# Side-chain replacements in a minibinder against a staphylococcal DUF5085 protein

A phenylalanine anchors this site on a DUF5085 family protein from Staphylococcus. In the starting design, a 66-residue minibinder, a strand paired with its backbone while a helix covered its ring. All structures here were generated by a model, and the effects on binding were computed from them, not measured.

Target sequence: MDKRIYTVGPIVFTREVVGLDEMKFVTYISLNSEIDDIPELNIKFIPSIALLPTISHKCFDEDEFENVYMKIKEFAVENNITLSNSPFYHVMVDYFGGQVYEIHAEINLDEDELE

Starting binder: PYWIVLDSIVSIEKDFPSGDKDKKKRISRFLRNLRELVEEVIEILNRKYADRDDEDEDEERRRRRR

Folding the sequences together gives this model.
């Protein structure tokens, strides 16, 4: 039987500034098959990723990430939606040989604004 | 689906006076190459899994058989 490993979904990543001069990207890749952790390559297996409801917005250029973050935050405020403290998830989507992103912000469903 | 996580660090050097332009270049370069990085990881996994697959099965079956 052919046991080739391949991706079964889009590439997803988060990013954050760490320290003074570095940006950490955490990239999530969905596979057709489970694998063992490979520490020498900094690869960790995760059995699932929590899928909270999100607010999302398309982004056609990485130069626009910050603008899209602002649009998502503004939409949340306008609609009384509380966003989670989690980072933005960026879904990479192929578009005619180019890259398009869908940027997702998780919604905090457990937060009570009237505490 | 099964998930794996990769960590990557991109320098955005604090020495740039208006670092937005060079920061954007380094980030754009990383993102342009990210699909290739993923493809390379998939190739490595396929080589590694072809070598180790029989070993892992043999350990479990060896325990059961004997």
């Amino acid at each position: 039987m052919d046991k080739r490993i391949y991706t079964v979904g889009p590439i997803v990543f988060t990013r954050e500034v760490v320290g003074l001069d570095e940006m950490k990207f955490v990239t999530y890749i969905s596979l057709n098959s489970e694998i063992d952790d490979i520490p020498e390559l900094n690869i960790k297996f995760i059995p699932s990723i929590a899928l909270l409801p999100t607010i999302s917005h398309k982004c056609f250029d990485e130069d626009e990430f910050e603008n899209v973050y602002m649009k998502i935050k503004e939409f949340a405020v306008e609609n009384n939606i509380t966003l989670s403290n989690s980072p933005f998830y960026h879904v990479m989507v192929d578009y005619f040989g180019g890259q398009v992103y869908e940027i997702h912000a998780e919604i905090n469903l457990d937060e009570d604004e009237l505490e | 689906p099964y998930w794996i996580v990769l960590d990557s660090i991109v320098s955005i050097e604090k020495d740039f006076p208006s670092g937005d332009k060079d920061k954007k270049k380094r980030i754009s370069r990383f993102l342009r190459n990210l699909r290739e990085l993923v493809e390379e990881v998939i190739e490595i996994l396929n080589r590694k899994y072809a070598d180790r697959d029989d070993e892992d099965e043999d350990e479990e079956r060896r325990r059961r058989r004997r």

Each round was compared with the parent, the best design up to that point.

## Round 1: Ile9His, Leu34Phe and Lys48Tyr

Together, Ile9His, Leu34Phe and Lys48Tyr made for a worse predicted binder. In the parent, strand residue Ile9 lay against target Glu22 and Lys24. On the helix, Leu34 met target Thr27 and Met92, while Lys48 touched target Ile38 and formed a salt bridge with Glu40. The variant could not be placed reliably, so no single replacement could be blamed.

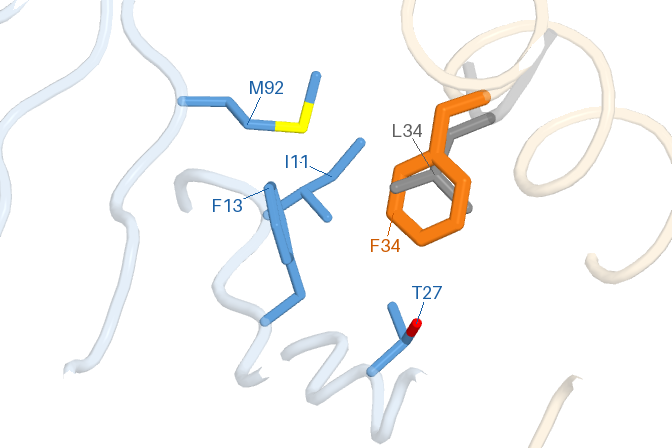
Leu34Phe beside target Ile11, Phe13, Thr27 and Met92, with the old side chain gray, the new one orange and the target blue. Dashes in these pictures mark polar contacts in a single prediction; the text follows the consensus of the predictions, so the two can differ.

## Round 2: Tyr49Leu

The model suggested that Tyr49Leu enhanced recognition of the target. This helix tyrosine had rested on target Ile5 and Ile35 and hydrogen-bonded to the Glu34 backbone. Leucine gave up that bond and settled against target Arg4 and Ile5, while binder Val41 and Ile44 picked up target Ile43 and Leu41, respectively. The smaller side chain may have let the helix seat better. This became the parent.

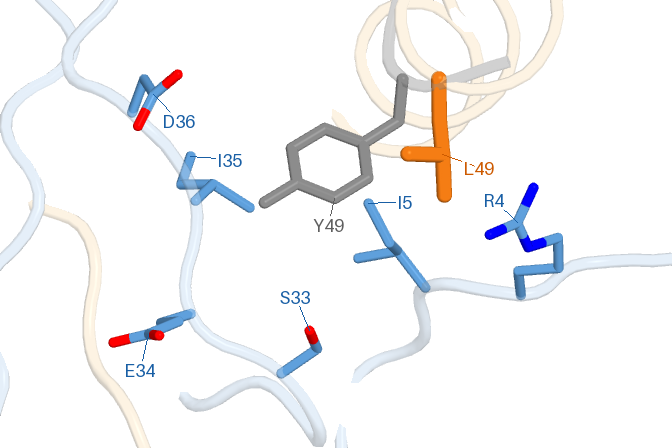
Tyr49Leu near target Arg4, Ile5, Glu34 and Ile35.

## Round 3: Ile4Val

Predicted binding after Ile4Val remained comparable. The strand isoleucine had paired backbones with target Ile29 and nestled among Ile29, Leu31, Ile35, Ile43 and Phe45. Valine only grazed that hydrophobic cluster, so the contacts did not explain the tolerance. The parent stayed.

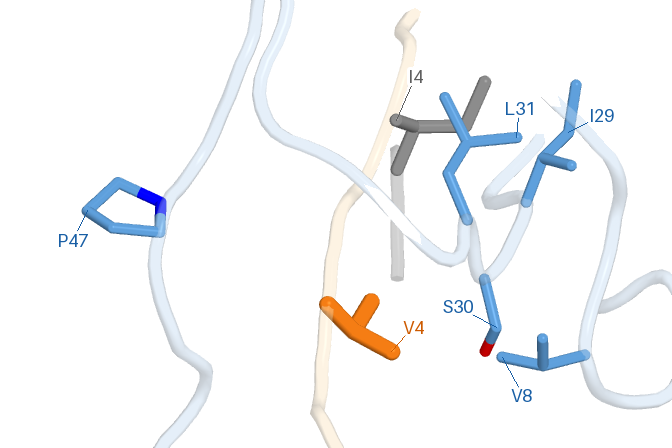
Ile4Val near target Ile29, Ser30 and Leu31, with the old binder laid onto the new pose.

## Round 4: Val5Ala

The computed effect of Val5Ala was favorable for binding. Both residues touched target Tyr28 and Ile46 and made a backbone hydrogen bond with Lys44. Binder Leu6 gained contact with target Ile43, while binder Trp3 lost target Ile46. Although valine usually suits strands better, a lone methyl may have fitted this spot more easily. Ala5 was carried forward.

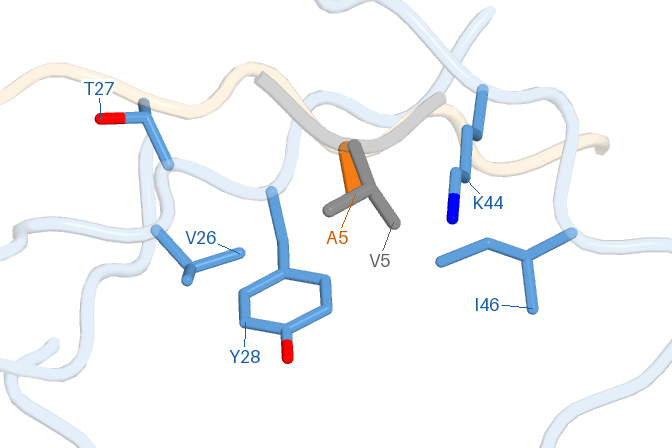
Val5Ala beside target Tyr28, Lys44 and Ile46.

## Round 5: Ile27Leu

Bearing Ile27Leu, the binder was predicted to bind much less strongly. This helix position traded target Met23 for Phe25 and Glu62, and binder Leu31 lost its hold on target Phe25. Leucine branches farther from the backbone than isoleucine, which may have disturbed packing around the ring. Ile27 stayed.

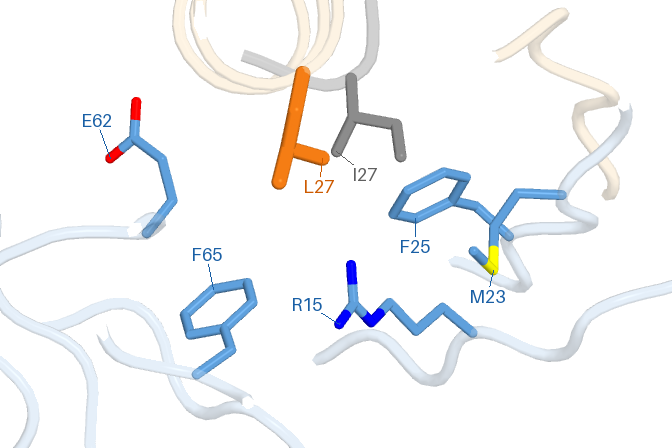
Ile27Leu among target Met23, Phe25 and Glu62.

## Round 6: Ile4Ala

Ile4Ala left the design about as good a predicted binder as the parent. Alanine lacked the isoleucine's pairing and hydrophobic contacts, and only brushed target Ile49, Ala50 and Leu51. Such different neighbors suggested that the strand had moved, making this weak evidence that the original pocket could be left empty. The replacement was not kept.

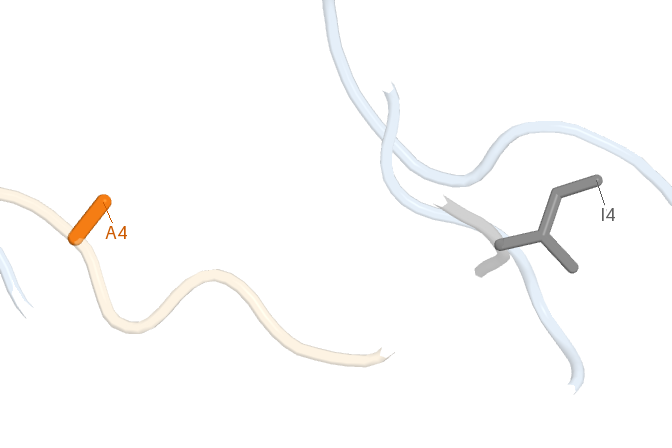
Ile4Ala, with the old binder laid onto the new pose and no target residue close enough to draw.

## Round 7: Ala5Ile

According to the model, Ala5Ile hindered recognition. Isoleucine kept the contacts with target Tyr28, Ile46 and Lys44, but binder Leu6 lost target Ile43. With alanine ahead of both valine and isoleucine, the likeliest reading was that branched bulk fitted poorly here. Ala5 remained.

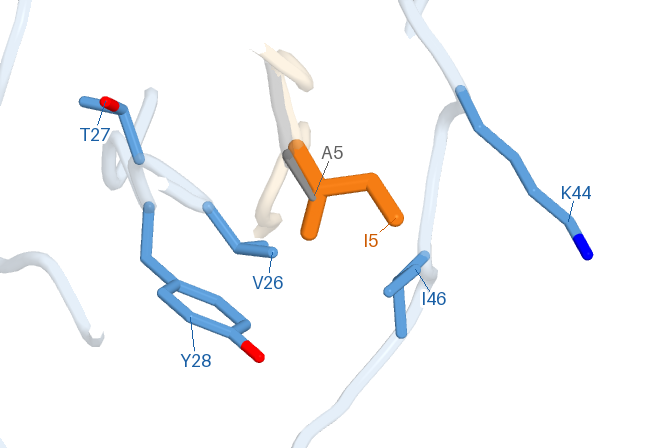
Ala5Ile next to target Tyr28, Lys44 and Ile46.

## Round 8: Arg66Gln

After Arg66Gln, modelled binding stayed about level. Neither residue made steady contact with the target from the binder's C-terminus, so the lost charge probably mattered little. The parent was unchanged.

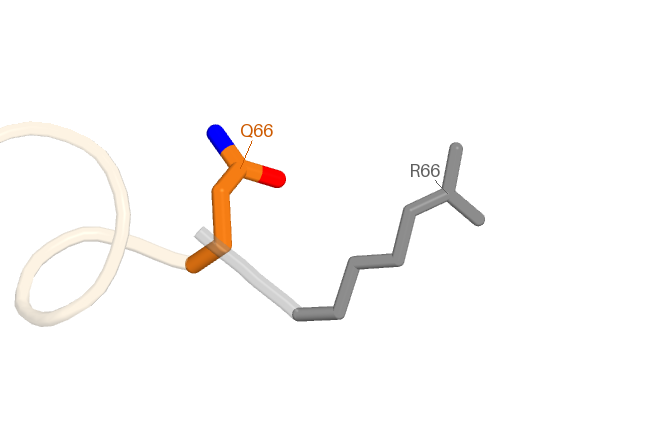
Arg66Gln, with no target residue near enough to draw.

## Round 9: Leu49Arg

Leu49Arg came out roughly neutral for predicted binding. Arginine kept target Ile5, exchanged Arg4 for Asp2, and hydrogen-bonded to Ser33 and the Glu34 backbone. Meanwhile, binder Asp53 lost its salt bridge with target Arg4 and sat near the like-charged Asp2. The gains and losses may have cancelled, and Leu49 stayed.

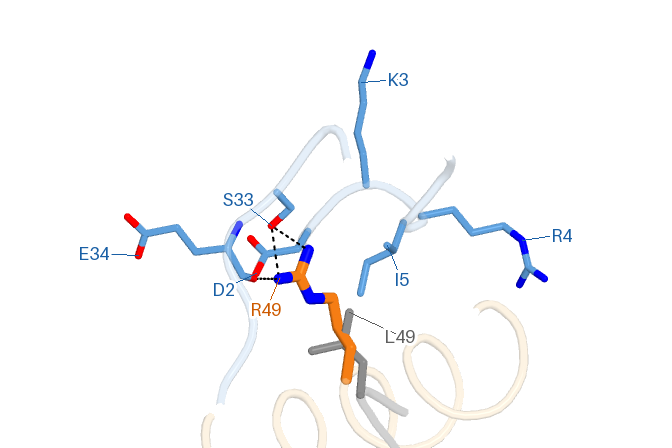
Leu49Arg near target Asp2, Arg4, Ile5, Ser33 and Glu34.

## Round 10: Tyr2Leu, Ile4Trp and Glu13Arg

With Tyr2Leu, Ile4Trp and Glu13Arg, the binder was expected to bind with similar strength. Its pose shifted, however. Position 2 left target Leu31 and Phe45 for Thr54 and His104, and Trp4 lay on target Leu51 and Tyr89. Loop position 13 moved from the like-charged target Asp21 to Lys24 and Asn42. This different arrangement said little about the original pockets and was not adopted.

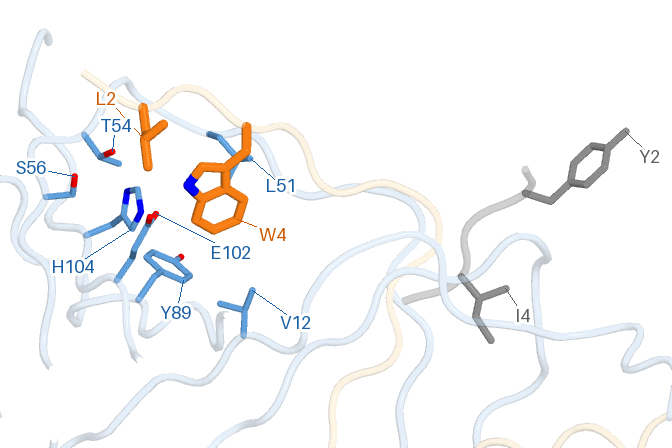
Ile4Trp and Tyr2Leu near target Leu51, Thr54, Tyr89 and His104, with the old binder laid onto the new pose.

## Round 11: Ser28Thr, Leu34Tyr and Arg35Met

Ser28Thr, Leu34Tyr and Arg35Met made for a far worse predicted binder. Along the helix, Thr28 lost the serine's hydrogen bond to target Glu62. Tyr34 kept target Phe13, Thr27 and Met92 and added a hydrogen bond to Thr27. Met35 lost the arginine's salt bridge with target Asp94 and most of its packing. Lost polar pairings or a crowding ring could each have contributed. None was kept.

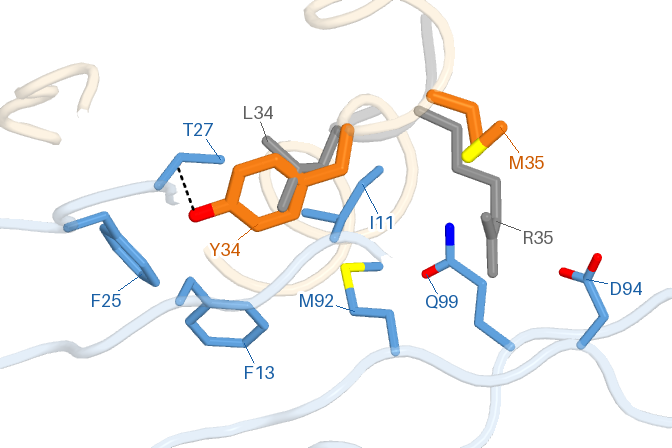
Leu34Tyr and Arg35Met near target Phe13, Thr27, Met92 and Asp94.

## Round 12: Arg32His

The model suggested that Arg32His had little effect on recognition. The helix arginine's salt bridge with target Glu62 became a hydrogen bond, so a polar partner seemed sufficient. The parent was retained.

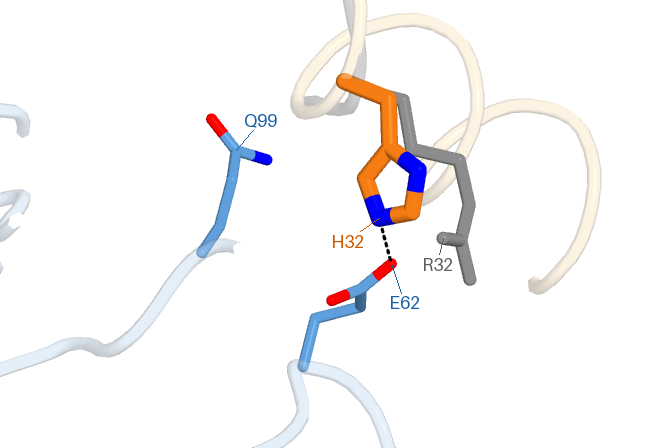
Arg32His beside target Glu62 and Gln99.

## Round 13: Leu45Ala

Predicted binding held about steady after Leu45Ala. The helix leucine had packed against target Ile5 and Ile35, which alanine scarcely reached. The contacts offered no clear reason why this cost so little. Leu45 stayed.

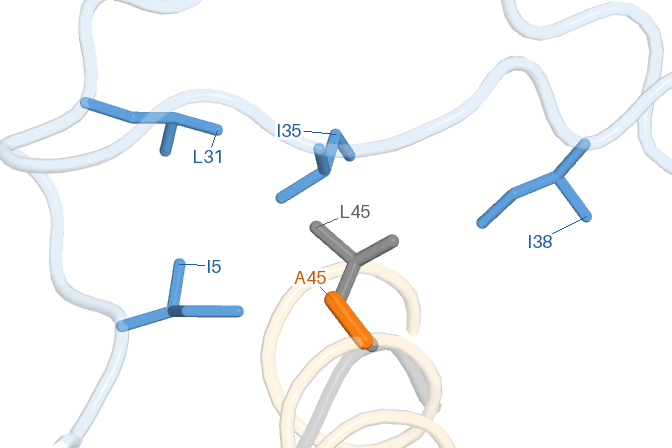
Leu45Ala facing target Ile5, Leu31, Ile35 and Ile38.

## Round 14: Leu6Val, Ile9Tyr and Pro17Asn

The combined effect of Leu6Val, Ile9Tyr and Pro17Asn was predicted to be favorable. Val6 preserved the backbone pairing with target Thr27 and the contact with Ile43. Tyr9 kept target Glu22 and Lys24 and also reached Val18, while loop position 17 still had no steady partner. Binder Trp3 gained target Val12 and Ile46. Valine's strand preference and tyrosine's broader face were plausible contributors, but neither was tested alone. All three entered the parent.

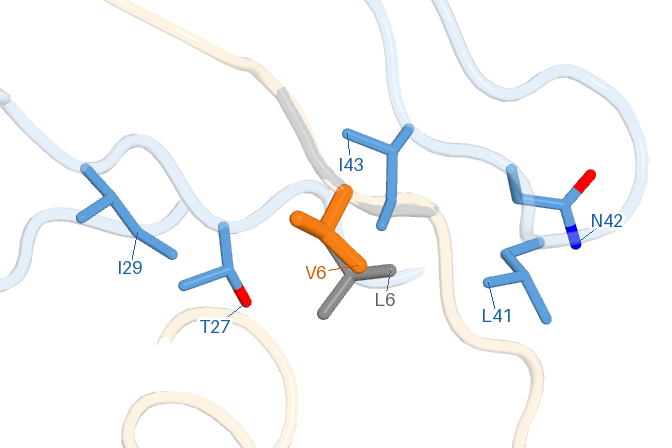
Leu6Val near target Thr27, Ile29 and Ile43.

## Round 15: Pro1Asn, Ile27Leu and Asn46Thr

Carrying Pro1Asn, Ile27Leu and Asn46Thr, the binder was predicted to bind less strongly. Position 1 remained marginal, and Leu27 this time kept target Met23 while adding Phe25. Helix residue Asn46 had hydrogen-bonded to the backbone of target Arg4 and Ile5, but threonine held only the Ile5 bond. Since Ile27Leu had already hurt alone, the threonine's share was uncertain. The parent stood.

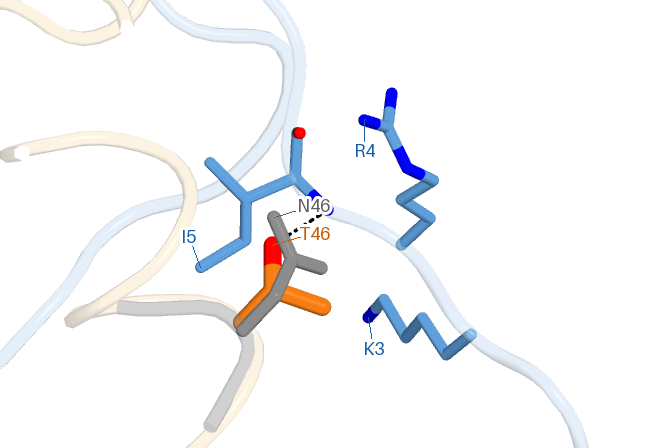
Asn46Thr beside target Lys3, Arg4 and Ile5.

## Round 16: Val10Met, Leu34Val and Asn46Thr

Val10Met, Leu34Val and Asn46Thr gave a much poorer predicted binder. Met10 kept the strand's contacts with target Met23 and Phe25. Val34 touched target Phe25 but lost Ile11, Phe13, Thr27 and Met92, perhaps being too short to reach them. Thr46 again lacked the bond to target Arg4, and binder Asp7 lost its salt bridge with target Lys24. The causes could not be separated, and the set was dropped.

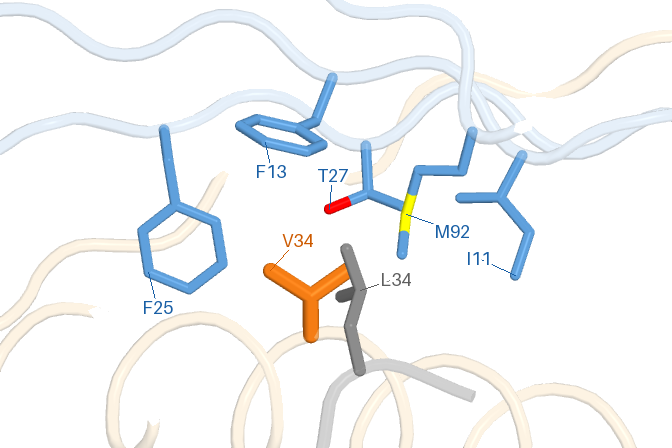
Leu34Val among target Ile11, Phe13, Phe25, Thr27 and Met92.

## The resulting design

The best design came from round 14 and carried Val5Ala, Leu6Val, Ile9Tyr, Pro17Asn and Tyr49Leu. Its predicted binding was far better than the start's, with a confidently modelled interface.

Final binder: PYWIAVDSYVSIEKDFNSGDKDKKKRISRFLRNLRELVEEVIEILNRKLADRDDEDEDEERRRRRR

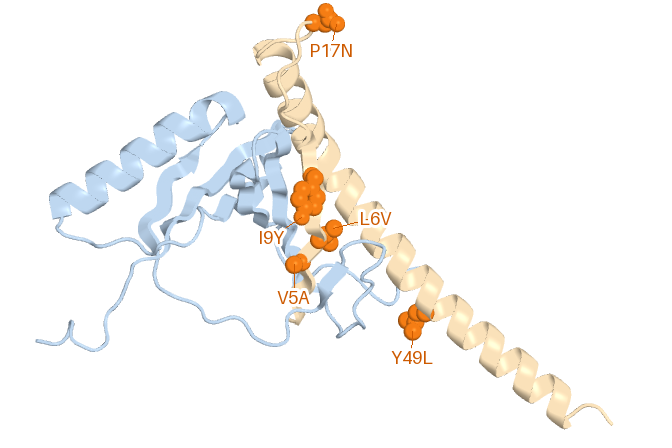
The final complex, with the target pale blue, the binder pale orange and side chains that differ from the start as orange spheres.

## What this target wants

The predictions favored a binder strand paired along target Asp21 to Leu31 and, on its other side, Asn42 to Ile46. In that strand, Trp3 supplied broad packing and position 5 did best with small alanine. Val6 and Tyr9 were supported only jointly with Asn17.

On the binder's helix, the favored design put Ile27 on target Met23, Phe30 and Leu31 on target Phe25, and Leu34 among target Phe13, Thr27 and Met92. It kept polar groups at Ser28, Arg35 and Asn46, facing target Glu62, Asp94 and the Arg4–Ile5 backbone. Leucine beat tyrosine at 49, where arginine did about as well as leucine.

The predictions argued most directly against leucine at binder position 27 and valine or isoleucine at 5. Rings or valine at 34, threonine at 46 and loss of the polar pairings at 28 and 35 were also suspect, though tested only in combinations.